The antibody Fv studied here covered a mixed surface on the Pseudomonas co-chaperonin GroES: a loop bearing a proline and a tyrosine, a hydrophobic patch on neighbouring strands, and a short polar helix, with charged side chains around them. All structures and binding effects described below were predicted by computation, and none was measured.

Target sequence: MKLRPLHDRVVIRRSEEETKTAGGIVLPGSAAEKPNRGEIVAVGTGRVLDNGEVRALAVKVGDKVVFGPYSGSNTVKVDGEDLLVMSENEILAVVEG

Starting design: VH: EVKLVESGGDLVKPGGSLKLSCAASGFTFDDFPMSWVRQTPDKRLEWVATITKRGIKTYYPDSVKGRFTISRDNAKNTLYLQIDSLKSEDTAIYFCARVPTRTYPSYWGQGTSVTVSS VL: DIVMTQSPATLSVTPGDRVSLSCRASQTIEFLLHWYQQKSHESPRLLIKFASTRISGIPSRFSGSGSGSDFTLSINSVEPEDVGVYYCQNYGRVPETFGGGTKLEIK

Computed backbone of the complex, before any changes:
């Protein structure tokens, strides 16, 4: 099953926090807080403007993104996986490379 | 025009309680997370609470956790801060602030003054 | 908690001077830093969001740079109306934290 976001919404698979060192040692006391980064796995058709025209989104499937610390509240579970749904304007940057 | 107007600040004794309000206008209130930030008499700024745009999640620093409660009424375009068990270090000007997004800047109100004194 | 350290604490300048205000985070916050100006008897006003994005209506003499843990606010030709206190804000990690401020004043 997959989500189809509407209009200016995107679906993001959140990056996992790194809890191990290069040697595979789990860091004790690591915060459980997940990073505000992820990969876009679906995009809506575009932002509907006041005049009815549709503006294409600035992001695409496969983009690695950074989003704000308060943007992760819309979690949807799909096939046992937690995914984020948010508006494009909650994305702060695309990570290059 | 974005407008945020705080109210409810007062002179209170230690151990007392207050409820601050912030009336919002000029923007779509429920599209934004909202915050309270205070400025102490020495001019330091301290974040004290954030609430998500639908009110589902709240965030606090340890210094106020358990004593302060942020809430919002999106039907009334109003943000609230319940302040319990007040201490002298809670003396400050409390600002209501709109959290910035990629496209929209933050905006701060003029503040409401809380003084905790015996 | 991330400690934000601003320097200098006070900066006395002559109009037309180029100045740089420093803000250092105790851990990386990537680009998730905001700069504010607070004039006497006013609330803080956002100048720069996300380290380098100047807010619409802010004069072009203001610019922000840096990433990770070291950030700079630059004013390339100070004007008398720039007097005030400048704060940096960690937005990258909860709890959000502010620097102690840099007071800009005219000699």
């Amino acid at each position: 099953m997959k989500l189809r976001p509407l209009h200016d919404r995107v679906v993001i698979r959140r990056s996992e926090e790194e809890t191990k060192t290069a040697g595979g040692i789990v860091l004790p006391g690591s915060a459980a807080e997940k990073p505000n980064r992820g990969e876009i796995v679906a995009v809506g058709t575009g932002r509907v403007l006041d005049n009815g025209e549709v503006r294409a989104l600035a992001v695409k499937v496969g983009d690695k993104v950074v989003f704000g610390p308060y943007s992760g509240s819309n979690t949807v579970k799909v096939d046992g996986e937690d995914l984020l749904v948010m508006s494009e304007n909650e994305i702060l940057a695309v990570v290059e490379g | 025009e974005v407008k945020l107007v705080e109210s409810g600040g007062d002179l209170v004794k230690p151990g007392g309680s207050l409820k601050l309000s912030c009336a919002a206008s000029g923007f779509t209130f429920d599209d934004f997370p909202m915050s309270w930030v205070r400025q102490t008499p020495d001019k330091r700024l301290e974040w004290v609470a954030t609430i998500t745009k639908r009110g589902i999640k709240t965030y606090y620093p340890d210094s106020v956790k358990g004593r302060f409660t942020i809430s919002r009424d999106n039907a009334k375009n109003t943000l609230y801060l319940q302040i319990d068990s007040l201490k002298s270090e809670d003396t400050a000007i409390y600002f209501c602030a709109r959290v910035p997004t990629r496209t929209y800047p933050s905006y701060w109100g003029q503040g409401t003054s809380v003084t905790v004194s015996s | 908690d991330i400690v934000m350290t601003q320097s200098p604490a006070t900066l006395s300048v002559t109009p037309g001077d180029r100045v740089s205000l420093s803000c250092r985070a105790s851990q990386t916050i990537e680009f998730l830093l905001h700069w504010y100006q607070q004039k006497s008897h006013e609330s803080p006003r956002l100048l720069i969001k996300f380290a380098s994005t100047r807010i619409s209506g802010i004069p072009s003499r203001f610019s922000g740079s840096g990433s990770g843990s070291d950030f700079t606010l630059s004013i390339n030709s100070v004007e008398p109306e720039d007097v005030g206190v400048y704060y940096c804000q960690n937005y990258g990690r909860v709890p959000e934290t502010f620097g102690g401020g840099t007071k800009l004043e005219i000699k």

Residues are numbered sequentially along each chain, not by an antibody numbering scheme. In the starting model, target Y70 lay against heavy P33, T50 and Y59 and light Y91, V94 and E96. Light F31 and F50 covered target L92, and heavy R102 reached the helix at target E88 and N89. Salt bridges also joined heavy K53 to target E90 and light E30 to target R37.

## Variant 1: heavy K57P/light G92F

Neither heavy K57, in CDR-H2, nor light G92, in CDR-L3, had a steady contact with the target. The double mutant ranked better than the starting design and became the best design so far. Heavy P57 rested against target S73, light F92 grazed target N36 and P69, and light L32 now met target L92. Added contact or stiffer loops may have helped, but the two mutations were not tested separately.

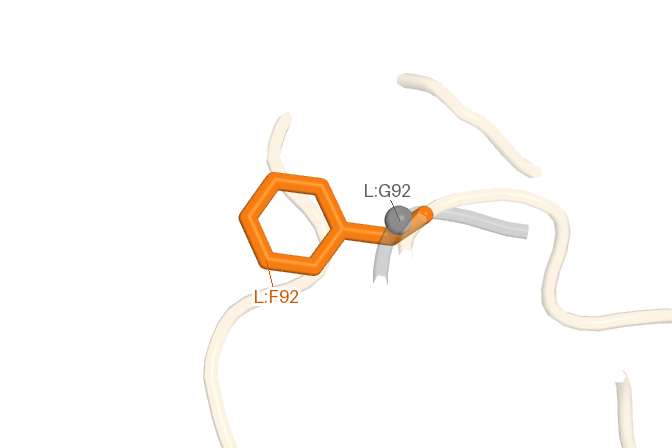
Light G92F, with no target residue near enough to draw; in the close-ups the old side chain is gray, the new one orange and target residues blue. These views use one predicted model apiece and draw its polar contacts as dashes; only those that persist from model to model count as bonds in the text.

## Variant 2: heavy R54K

Heavy R54, in CDR-H2, only brushed target N74 in the best design so far. With lysine there, computed binding was essentially unchanged, and the mutation was not kept. K54 found no stable partner, and light L32 lost its contact with target L92. Both contacts were probably marginal.

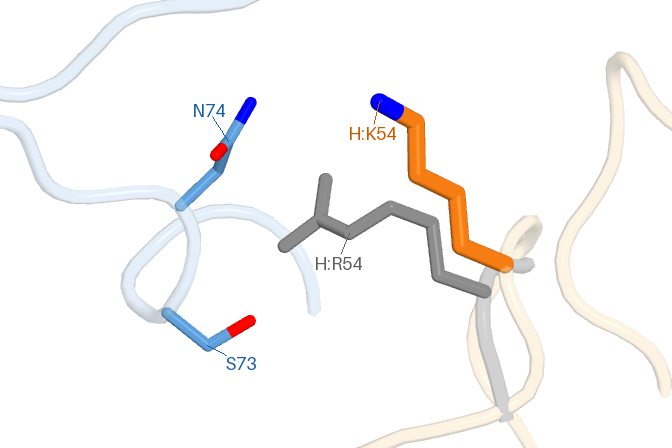
Heavy R54K beside target S73 and N74.

## Variant 3: light Y91W

Light Y91, in CDR-L3, lay against target P69 and Y70. The tryptophan variant was a better predicted binder and was carried forward. W91 retained those contacts and extended to target G68, although light L32 left target L92. The larger ring system probably covered more of the loop, where glycine leaves the backbone accessible and proline offers a good face for an aromatic ring.

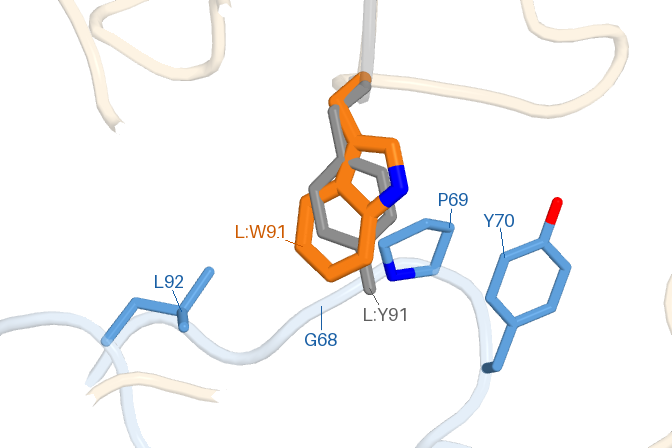
Light Y91W with target G68, P69, Y70 and L92.

## Variant 4: light E96I

Light E96, in CDR-L3, both packed against target Y70 and hydrogen-bonded to it. Computed binding went down with isoleucine, so glutamate stayed. I96 still touched the tyrosine but could not form the hydrogen bond, and a salt bridge between light R93 and target E33 also disappeared. This suggested that Y70 needed a polar partner here as well as cover for its ring.

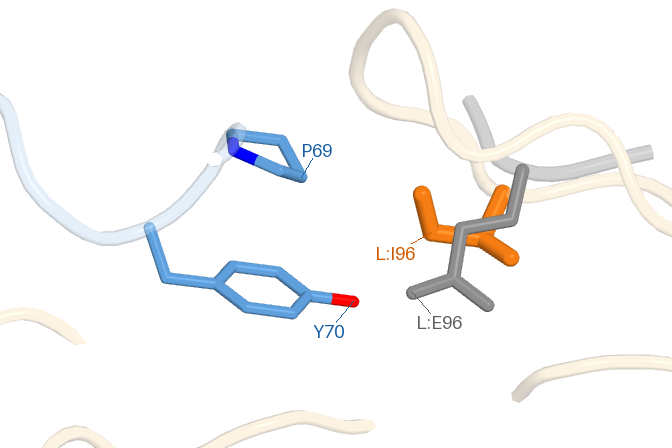
Light E96I with target P69 and Y70.

## Variant 5: heavy R102W

Heavy R102, in CDR-H3, formed a salt bridge with target E88, hydrogen-bonded to the backbone of target N89 and I91, and packed against N89, I91 and L92. The variant underperformed the best design so far in silico and was dropped. W102 kept the backbone-to-backbone bond with N89 and the contact with L92, but lost the rest. A bulky, rigid ring apparently could not replace the polar interactions beside the helix.

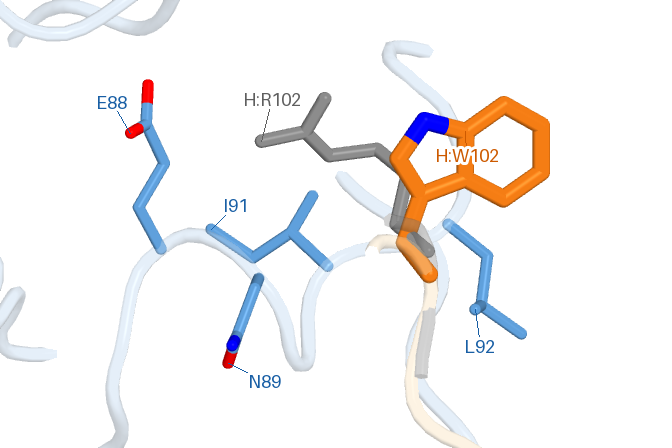
Heavy R102W with target E88, N89, I91 and L92.

## Variant 6: heavy Y59R/light F31I/light F50W

Heavy Y59 flanked target Y70, light F31 covered target V66, L92 and A93, and light F50 touched L92. The triple mutant ranked far worse and was set aside. No reliable pose emerged, so its contacts could not be read. Disturbing the aromatic cover of both the tyrosine and the hydrophobic patch was a plausible cause, though no single mutation could be blamed.

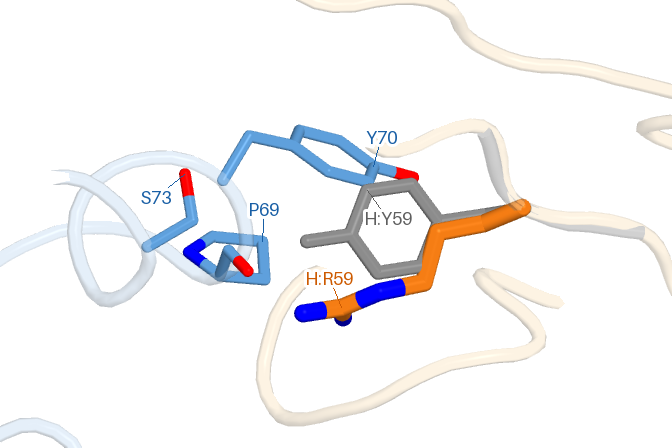
Heavy Y59R, with the variant laid onto the earlier design's pose, near target P69, Y70 and S73.

## Variant 7: light F50L/W91P/R93H

Light F50 contacted target L92, light W91 spanned target G68 to Y70, and light R93 paired with target E33. This combination was a much poorer predicted binder and was not kept. L50 only skimmed target L92 and A93, P91 just reached target P69, and H93 had no lasting contact. Heavy T50 lost its hydrogen bond to target Y70, heavy R102 its bond to target I91, and light F31 its contact with L92. New packing by heavy P33 and T52 on Y70, and by light F92 on L92, evidently did not make up for losing aromatic surface and a salt bridge together.

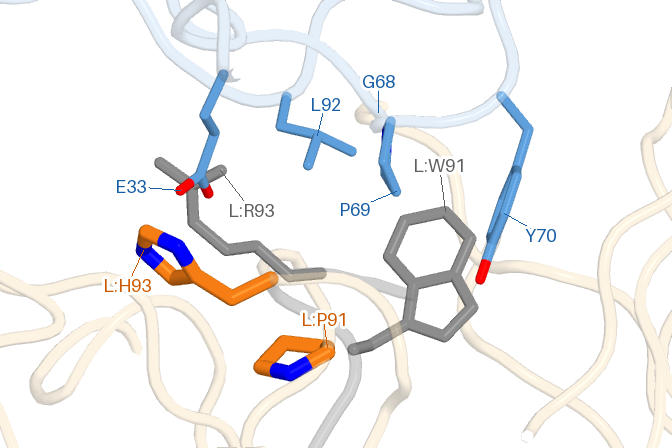
Light W91P and R93H with target E33, G68, P69, Y70 and L92.

## Variant 8: heavy Y104G

Heavy Y104, in CDR-H3, made only glancing contact with target R47 and N89. Glycine lowered computed binding, and the tyrosine was retained. G104 had no steady contact, but so small a loss hardly explained the result. The tyrosine may have supported the loop's shape, which glycine would loosen.

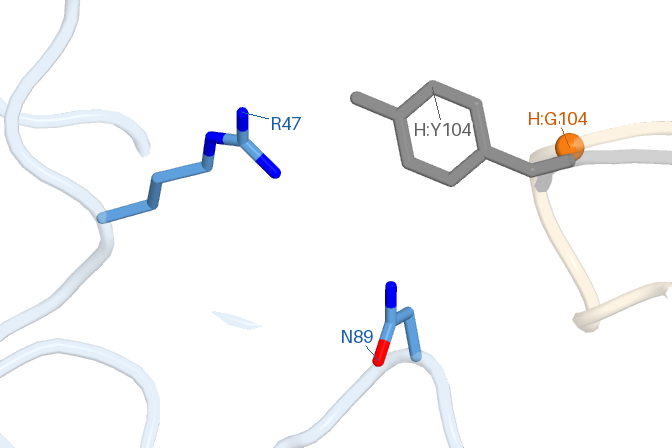
Heavy Y104G with target R47 and N89.

## Variant 9: light W91S

Light W91, which lay across target G68, P69 and Y70, was this time changed alone. The serine variant ranked far worse and was discarded. The model could not place it on the target with confidence. Together with the tyrosine and proline results, this suggested that position 91 needed a broad aromatic side chain against the target loop.

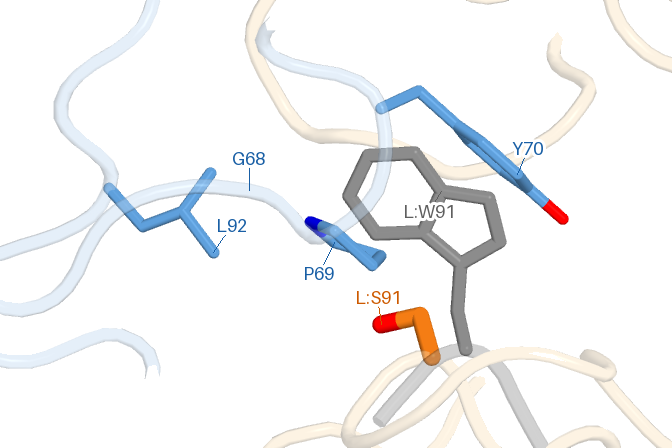
Light W91S with target G68, P69, Y70 and L92.

## Variant 10: light F50W

Light F50, in CDR-L2, sat against target L92. On its own, F50W gave a poorer predicted binder, so phenylalanine remained. W50 still packed on L92, leaving no clear explanation in the contacts; the larger ring may have fitted less comfortably. The drop was milder than in variant 6, implying that the other mutations there had added to the damage.

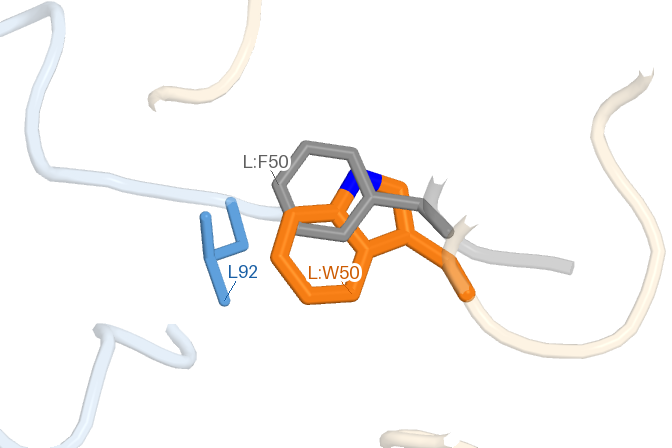
Light F50W with target L92.

## Variant 11: heavy T50S/R54S/R102K

Heavy T50 packed on and hydrogen-bonded to target Y70, heavy R54 brushed target N74, and heavy R102 engaged target E88, N89, I91 and L92. The variant underperformed in silico and was not carried forward. S50 preserved both interactions with Y70, S54 had no steady contact, and K102 kept only the packing on L92. Heavy P33 gained contact with Y70, but light W91 lost it, and light F31 slipped off target L92 and A93. Keeping a positive charge at 102 had not preserved the polar network, a possible reason for the decline, though the mutations' effects could not be separated.

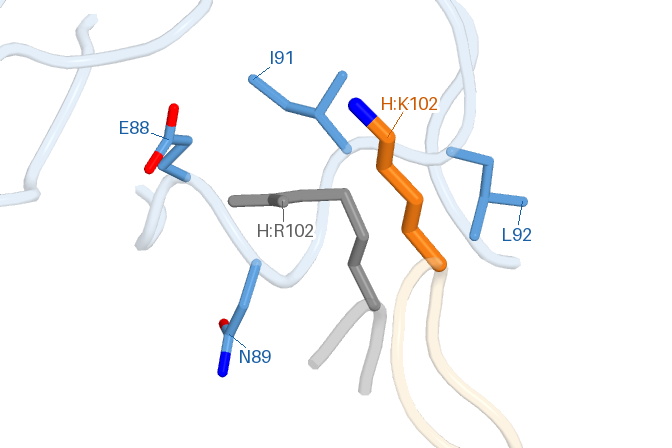
Heavy R102K with target E88, N89, I91 and L92.

## Variant 12: heavy T50D

Heavy T50, in CDR-H2, offered target Y70 a hydrogen bond and close packing. With aspartate, computed binding fell sharply, and the mutation was rejected. There was no dependable pose to inspect. Threonine and serine had both bonded to Y70 through a neutral hydroxyl, whereas a carboxylate may have been costly to bury, especially with light E96 engaging the same tyrosine.

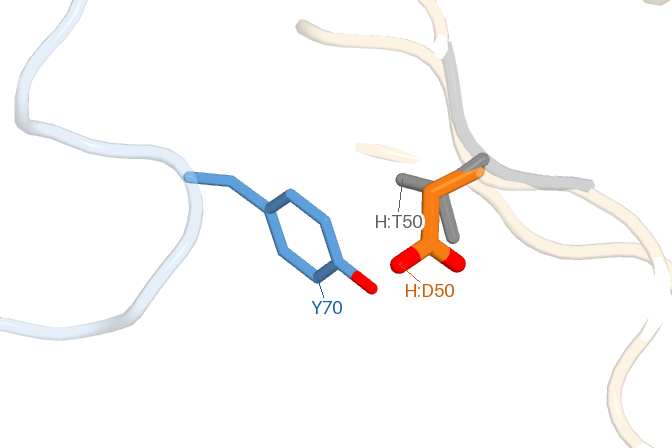
Heavy T50D, with the variant laid onto the earlier design's pose, beside target Y70.

## Variant 13: heavy K53H/heavy R102G/light V94I

Heavy K53 formed a salt bridge with target E90, heavy R102 bridged to target E88 and contacted N89, I91 and L92, and light V94 touched target Y70. The variant ranked worse, leaving the best design so far unchanged. H53 lost its partner, and G102 retained just the backbone bond to N89. Light I94 reached target P69 as well as Y70, while light F31 came away from target L92 and A93. The lost salt bridges and packing probably outweighed the added contact.

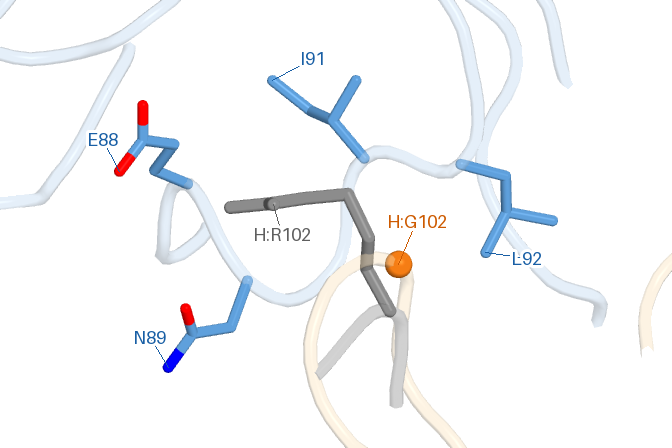
Heavy R102G with target E88, N89, I91 and L92.

## Variant 14: heavy T101N

Heavy T101, in CDR-H3, packed against target N89. The asparagine variant outperformed the best design so far in silico and replaced it. N101 still lay on N89, and light W91 lost its contact with target Y70, so the contacts did not account for the gain. Asparagine, which lacks threonine's branching next to the backbone, may have suited the loop's conformation better.

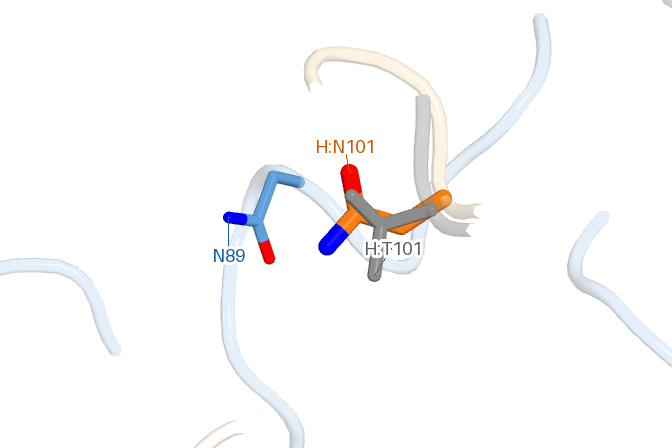
Heavy T101N with target N89.

## Variant 15: heavy R102S/T103D/P105G

Heavy R102 still held target E88, N89 and I91, but now also sat near the like charge of target R55. Heavy T103 grazed N89, and heavy P105 had no steady contact. Computed binding went up, and the mutations were kept together. S102 gave up the E88 salt bridge but hydrogen-bonded to the backbone of N89 and I91. D103 formed a salt bridge with target R47 and both packed on and hydrogen-bonded to N89. G105 stayed off the target, and light W91 regained target Y70. A less positive loop probably suited the nearby target arginines, and serine, unlike the earlier replacements at 102, kept the bond to I91. No mutation was isolated, so the credit belonged to the set.

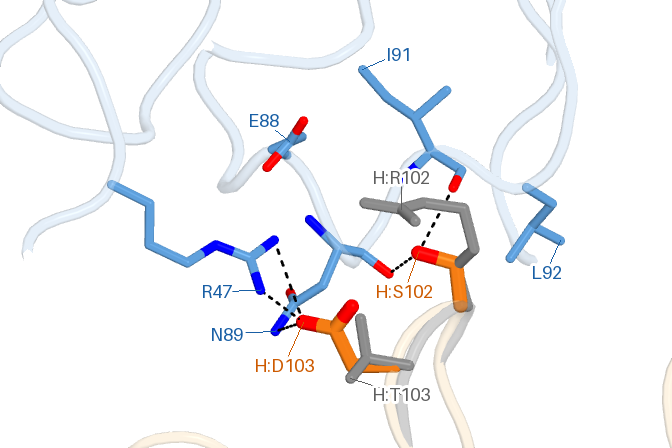
Heavy R102S and T103D with target R47, E88, N89, I91 and L92.

## The final design

Variant 15 was the best overall, a far better predicted binder than the start, with a confidently modelled interface. It carried heavy K57P/T101N/R102S/T103D/P105G and light Y91W/G92F.

Final design: VH: EVKLVESGGDLVKPGGSLKLSCAASGFTFDDFPMSWVRQTPDKRLEWVATITKRGIPTYYPDSVKGRFTISRDNAKNTLYLQIDSLKSEDTAIYFCARVPNSDYGSYWGQGTSVTVSS VL: DIVMTQSPATLSVTPGDRVSLSCRASQTIEFLLHWYQQKSHESPRLLIKFASTRISGIPSRFSGSGSGSDFTLSINSVEPEDVGVYYCQNWFRVPETFGGGTKLEIK

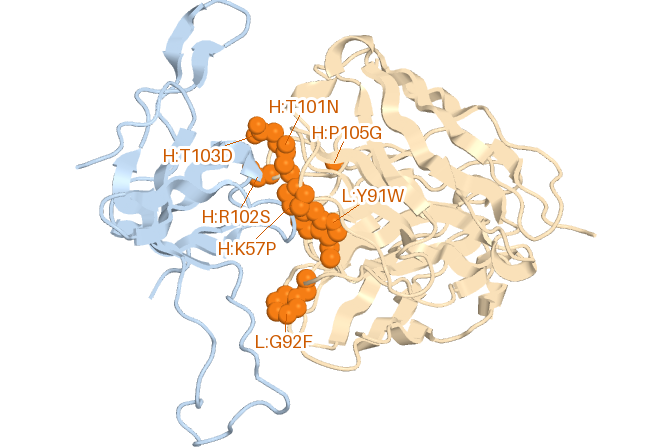
The whole final complex, with the target pale blue, the binder pale orange and side chains that differ from the start as orange spheres.

## What this target wanted

The predictions favored a large aromatic at light 91, best of all tryptophan, over target G68 to Y70. Around Y70 they favored neutral threonine at heavy 50 and hydrogen-bonding glutamate at light 96, with heavy Y59 and light V94 supplying packing. Phenylalanines at light 31 and 50 covered the hydrophobic patch around target L92.

Near the helix, the favored CDR-H3 was polar: asparagine at heavy 101, serine at 102 bonding to the target backbone, and aspartate at 103 facing target R47. Salt bridges from heavy K53, light E30 and light R93 to target E90, R37 and E33, respectively, completed the interface, though none was tested alone.

The predictions argued against a small residue at light 91, aspartate at heavy 50, isoleucine at light 96, tryptophan at light 50 or heavy 102, and glycine at heavy 104.